# Designing a nanobody against a Rhodopseudomonas ABM domain-containing protein

The target, an ABM domain-containing protein from Rhodopseudomonas: METDQARAIHLKLRCRGPDGQDLIDYLREAAPFYQELPGVTIRLLRNVERPGEFVEIVEYATREAFDADQIRIAEDQQMLKLLGRWRALLTDPPVVEHYEDISTSIG

The starting nanobody, numbered sequentially along its chain: QVQLVESGGGLVQAGDSLRLSCAASGLTSRLFEMGWFRQAPGREREFVASIFVSSGLTYGTDSVKGRFAISRDNAKNTMYLQMNSLKPEDTAVYYCAATVKDERYNYEAYWGQGTQVTVSS

Computed backbone of the complex, before any changes:
Amino acid sequence: METDQARAIHLKLRCRGPDGQDLIDYLREAAPFYQELPGVTIRLLRNVERPGEFVEIVEYATREAFDADQIRIAEDQQMLKLLGRWRALLTDPPVVEHYEDISTSIG
Amino acid sequence: QVQLVESGGGLVQAGDSLRLSCAASGLTSRLFEMGWFRQAPGREREFVASIFVSSGLTYGTDSVKGRFAISRDNAKNTMYLQMNSLKPEDTAVYYCAATVKDERYNYEAYWGQGTQVTVSS
Repeated sequence: METDQARAIHLKLRCRGPDGQDLIDYLREAAPFYQELPGVTIRLLRNVERPGEFVEIVEYATREAFDADQIRIAEDQQMLKLLGRWRALLTDPPVVEHYEDISTSIG
Repeated sequence: QVQLVESGGGLVQAGDSLRLSCAASGLTSRLFEMGWFRQAPGREREFVASIFVSSGLTYGTDSVKGRFAISRDNAKNTMYLQMNSLKPEDTAVYYCAATVKDERYNYEAYWGQGTQVTVSS
């Protein structure tokens, strides 16, 4: 049973506007709500060459946290409203990839 | 493995209405979200509206709120954009987009070819 396996979601985002400030402002408001679910952490990386492009990283401390967030993403009305606002900041649908965190395999 | 086909674009006058359609085919059982983006010449593509397949919840960008309504016929895998009170600034190629969620929780996006909407004053 792999209920403790840490996971991450990488979302490659292309934002409207020259530097994606709207995404930064959005996450300042929304990330606290995302992180109310135990074991969920948000990181945001901006592309140095293309400042309107980002990788949003959602880190899950355990598989349980990941599974709980999948339910929230599908069913929670506040989360669905936030996701709609987030979508409106983008020029493209995001590219989303799911990883297991195997950092312990390298020390 | 999802194909999207838009229809319903055309030339209209300011104040008119149009309804765009986007029919999805292929592996549609994994559709997660469908939506519309638009791009005017010389401008960035921008999000217009979207609908979550499972819940039916919708979102529209501020510039179209109150004028455009998105809906979906689940049985036909067809999404609609009802555009009312059209303005010249709505002139653009409108693209249908869909995201599918695979069993590994990756999301993949698919695009239609676009349909031209031209609003003359």

All structures and binding outcomes here are computed predictions, not measurements.

## 1. Y105→N

What happens when a small amide replaces this tyrosine in the binder's CDR3?

Result: The swap is strongly disfavored by the calculation. The tyrosine rests against target F66, Q70 and H98, whereas with asparagine the nanobody cannot be placed reliably. The short, polar side chain probably covers too little of this patch. The starting sequence remains the working design.

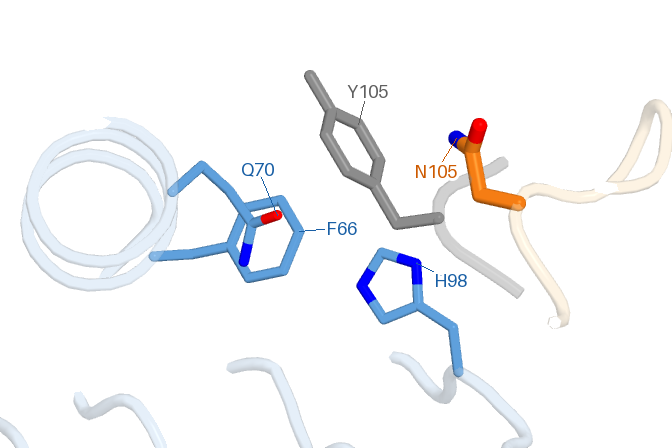
Y105→N beside target F66, Q70 and H98, with the old side chain gray, the new one orange and target residues blue. Dashes in these pictures mark polar contacts in a single prediction; the text counts only contacts that most of the models share.

## 2. S50→E

How does a glutamate fare at the base of CDR2?

Result: It is predicted to be deleterious. Serine only grazes target R87, while glutamate lies against it and forms a salt bridge. The added contact does not explain the setback, though a second acid may be hard to accommodate where binder E33 already pairs with R87. Serine stays.

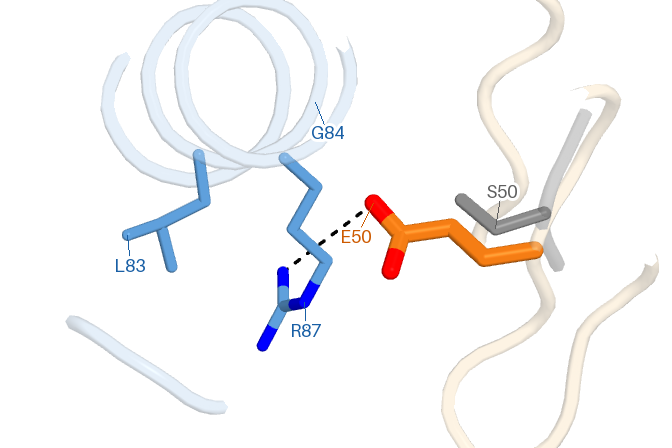
S50→E with target L83, G84 and R87.

## 3. F52→L

What comes of trading a CDR2 aromatic ring for a branched aliphatic side chain?

Result: The calculation strongly favors the swap, and it enters the working design. Phenylalanine leans on target L80; leucine gives up that contact and just brushes R87. Lost packing hardly explains a gain, but the smaller residue may let CDR2 settle more comfortably against the target helix.

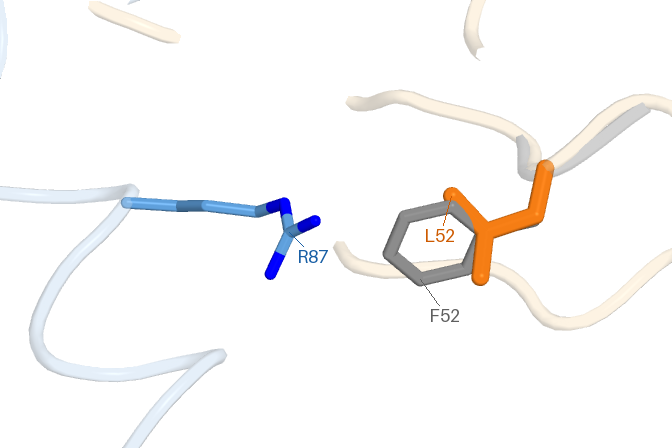
F52→L near target R87, with the old binder laid onto the new pose.

## 4. E108→T

Does removing this negative charge from CDR3 matter?

Result: The change is predicted to be neutral. Neither glutamate nor threonine keeps a stable contact with the target, which probably leaves little to gain or lose. The working design retains E108.

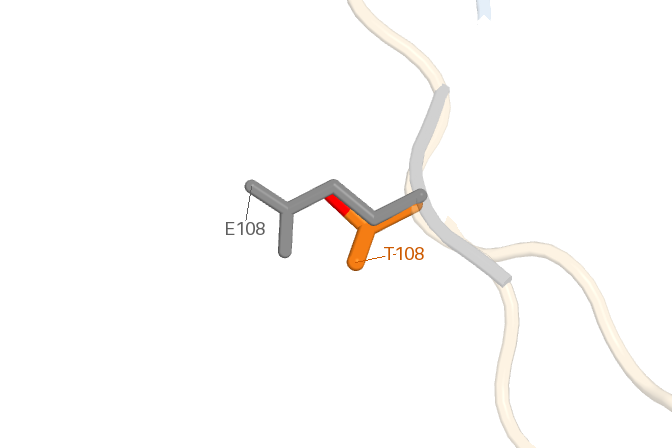
E108→T, with no target residue close enough to be drawn.

## 5. Y59→N

What does asparagine do in place of the CDR2 tyrosine?

Result: It is predicted to be highly deleterious and is dropped. In the working design, tyrosine spreads across target L83, G84 and R87, but asparagine reaches only G84. Added packing elsewhere, of binder E33 against R87 and binder Y105 against Q70, does not compensate. Glycine leaves an open patch on a helix, which a broad ring seems well suited to cover.

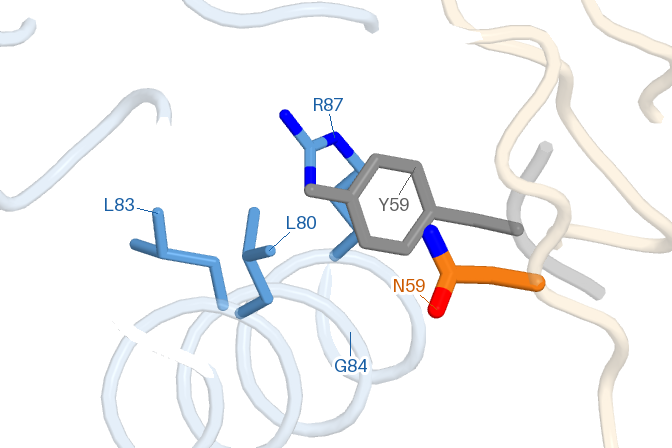
Y59→N with target L80, L83, G84 and R87.

## 6. Y59→S

And if the same position carries a hydroxyl without the ring?

Result: Serine is heavily disfavored by the calculation, so Y59 stays. It forms a hydrogen bond to target R87 but loses the tyrosine's packing along the helix. A polar link appears to be a poor substitute for that covered surface.

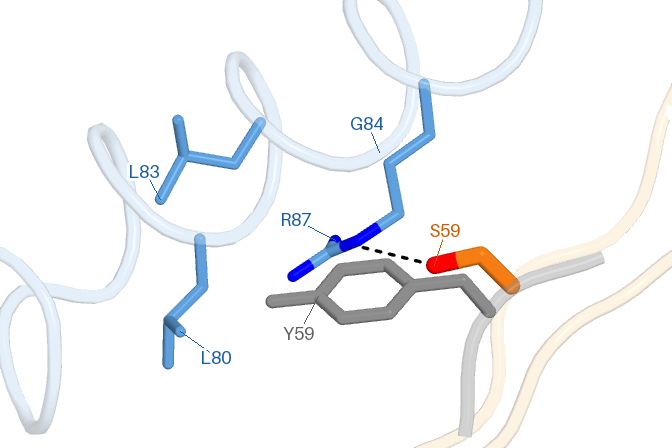
Y59→S with target L80, L83, G84 and R87.

## 7. Y107→L

How does leucine compare with tyrosine at this CDR3 position?

Result: Leucine is predicted to be beneficial and joins L52 in the working design. Both residues make a backbone-to-backbone hydrogen bond with target V96 and sit against that valine. The unchanged contacts leave the gain unexplained, although a compact aliphatic group may fit this strand more snugly.

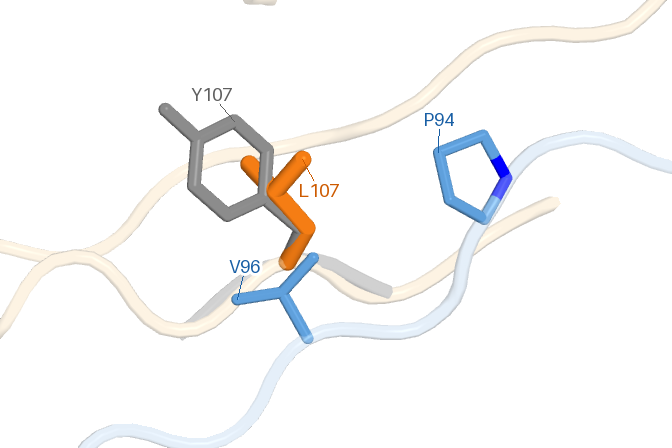
Y107→L with target P94 and V96.

## 8. F32→Y

What follows from adding a hydroxyl to this CDR1 ring?

Result: The calculation is indifferent to it. Neither ring engages the target consistently, so the hydroxyl presumably has no partner there. F32 is kept.

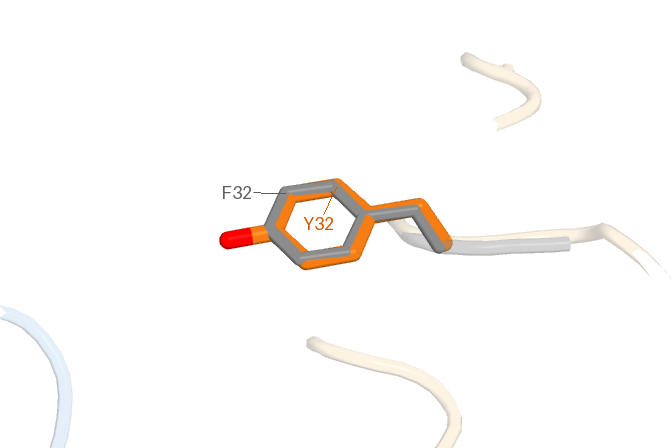
F32→Y, with no target residue near enough to show.

## 9. Y105→F

What is the effect of taking the hydroxyl off this CDR3 tyrosine?

Result: The predicted effect is neutral, and tyrosine stays. In the working design it touches target F66 and Q70, while phenylalanine touches F66 and H98. The hydroxyl seems dispensable when the ring still meets this patch.

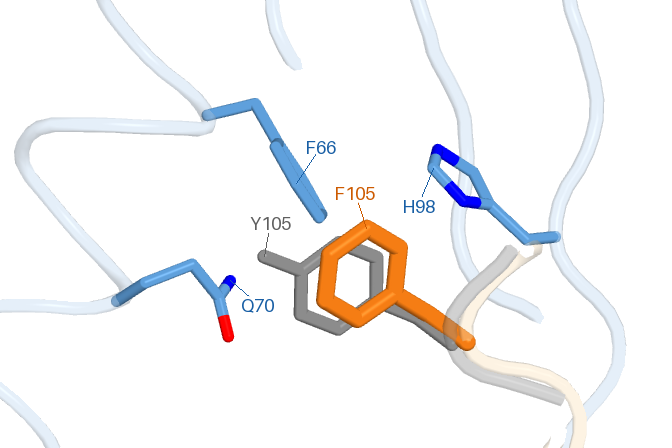
Y105→F with target F66, Q70 and H98.

## 10. Y105→K

How does a long, positively charged side chain behave at the same spot?

Result: Lysine is also predicted to be neutral and is not adopted. It leaves target F66 and Q70, instead lying against H98 and hydrogen bonding to it through the binder backbone. Binder N106 gains contact with target E97, while binder L57 loses target L80 and binder R104 loses its bond to H98.

A ring is therefore not essential. Taken with steps 1 and 9, this suggests that the position needs enough length or bulk to cover some target surface, although asparagine was tried on an earlier design.

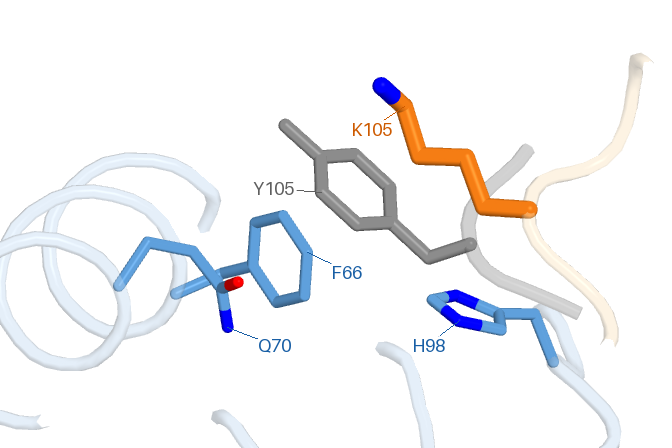
Y105→K with target F66, Q70 and H98.

## 11. S50→G

What if this CDR2 position has no side chain at all?

Result: The calculation strongly disfavors glycine, and serine remains. The faint contact with target R87 disappears, and binder Y59 loses target L83 while gaining a hydrogen bond to R87. Binder E46 also picks up packing and a salt bridge with target R16, without rescuing the design. Since glutamate is disfavored too, serine may be about the size needed to support its neighbors without crowding them.

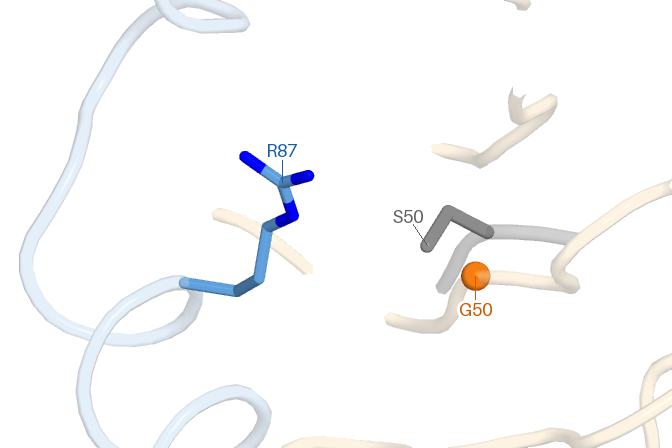
S50→G with target R87.

## 12. R104→K

Does the choice of basic residue make a difference here in CDR3?

Result: The swap comes out neutral in the prediction. Arginine and lysine both hydrogen bond to target H98 through their backbone, which probably makes the side chain's identity less important. The working design keeps R104.

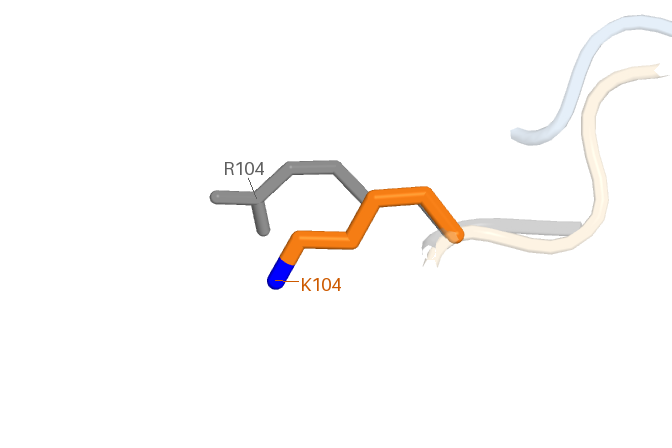
R104→K, with no target residue close enough to be drawn.

## 13. Y59→E

How does an acidic side chain compare with the CDR2 tyrosine?

Result: Glutamate is predicted to be severely deleterious, leaving Y59 in place. It touches target G84 but loses L83 and R87, with no salt bridge to the arginine. All three polar replacements sacrifice packing, which points to the ring's broad surface as the useful feature.

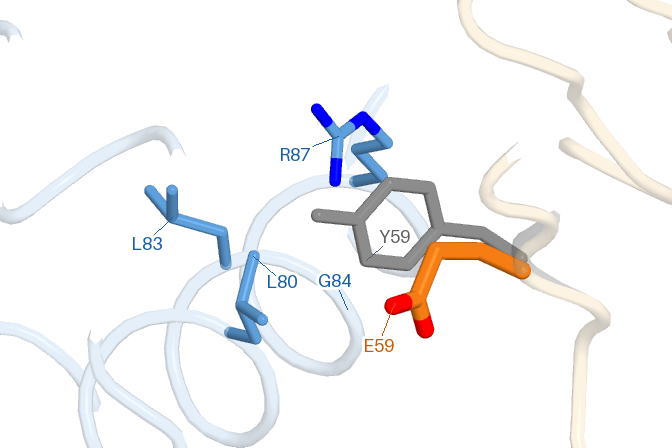
Y59→E with target L80, L83, G84 and R87.

## 14. E33→D

What happens when this CDR1 acid is shortened by one carbon?

Result: Aspartate is sharply disfavored by the calculation and is discarded. Both acids form a salt bridge with target R87, so the contacts alone do not account for the difference. The shorter side chain may reach its partner only with less comfortable geometry.

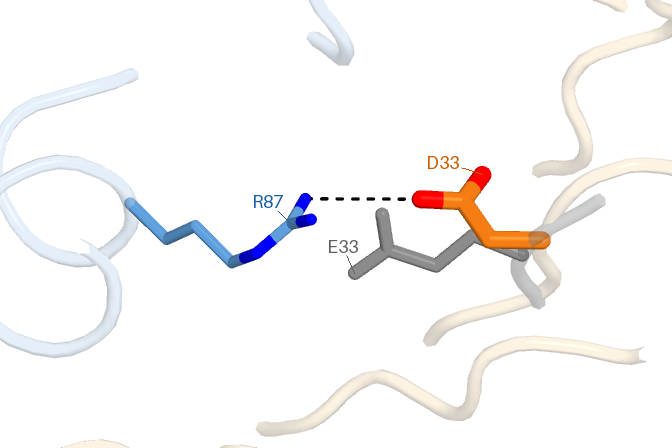
E33→D with target R87.

## 15. E33→W

And what if a large aromatic group takes the acid's place?

Result: A large deleterious effect is predicted, so E33 stays. Tryptophan presses against target R87 and P93 but cannot form the salt bridge. Binder F47 loses contact with R87, and binder Y59 with both L83 and R87. Together with step 14, this suggests that both the charge and the dimensions of glutamate matter.

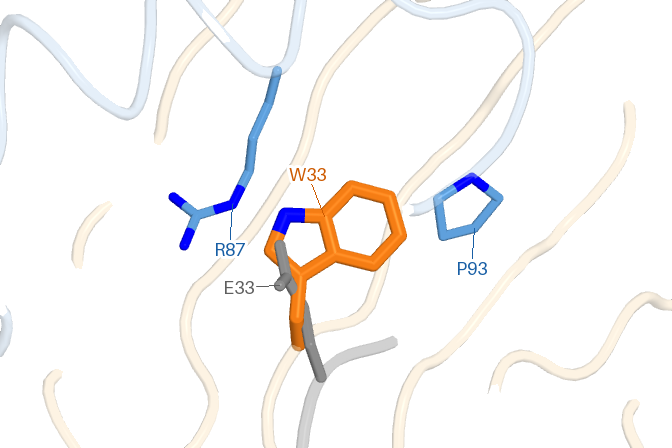
E33→W with target R87 and P93.

## 16. N106→A

What comes of trimming this CDR3 amide to a methyl group?

Result: The swap is disfavored by the calculation and is not kept. Asparagine hydrogen bonds to the backbone of target H98, whereas alanine merely skims V96 and E97. Binder R104 also loses its bond to H98, and binder Y105 its contact with F66. The amide probably helps hold this stretch of loop against the target strand.

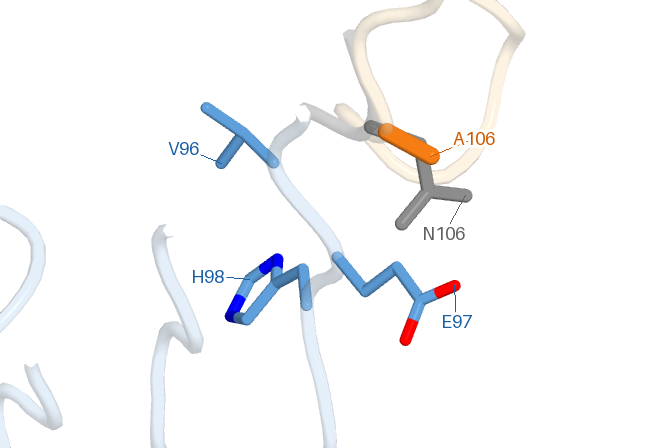
N106→A with target V96, E97 and H98.

## The resulting design

The best design overall carries F52→L/Y107→L. The calculation strongly favors it over the start, and its interface is modelled with confidence.

Its sequence: QVQLVESGGGLVQAGDSLRLSCAASGLTSRLFEMGWFRQAPGREREFVASILVSSGLTYGTDSVKGRFAISRDNAKNTMYLQMNSLKPEDTAVYYCAATVKDERYNLEAYWGQGTQVTVSS

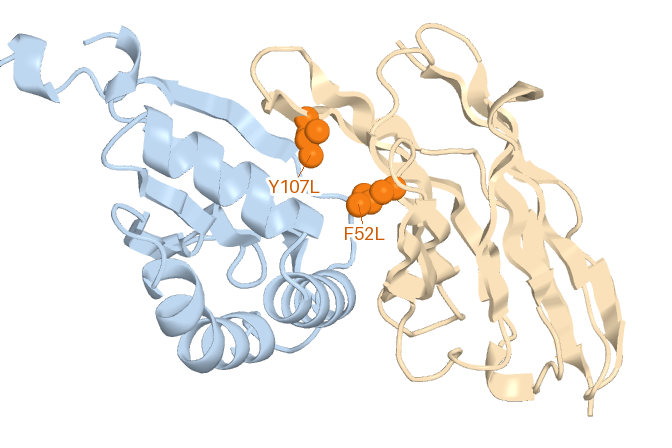
The whole final complex, with the target pale blue, the binder pale orange and the side chains that differ from the start as orange spheres.

## What this target wants from a binder

Along the target helix containing R87, the predictions favor a glutamate at binder position 33 for the salt bridge, a broad tyrosine ring at 59 over L83 and G84, a small serine at 50, and leucine over phenylalanine at 52. Binder F47 and L57 add hydrophobic contact, though neither was varied.

Along the target strand from V96 to H98, they favor leucine at binder 107 and a hydrogen-bonding asparagine at 106. Position 105 accepts tyrosine, phenylalanine or lysine. Binder 32, 104 and 108 tolerate the swaps tried.

The framework supplies the rest, also unvaried. Binder F37, R45 and W111, joined by A97 and A109 of CDR3, meet the target loop from T91 to P93, while binder E44 reaches target R16 and G17.

The predictions argue against ringless polar residues at binder 59, a shorter acid or bulky ring at 33, glycine or glutamate at 50, asparagine at 105 and alanine at 106. A new salt bridge or hydrogen bond does not by itself improve predicted binding here; the fit of the surrounding side chains appears to count for more.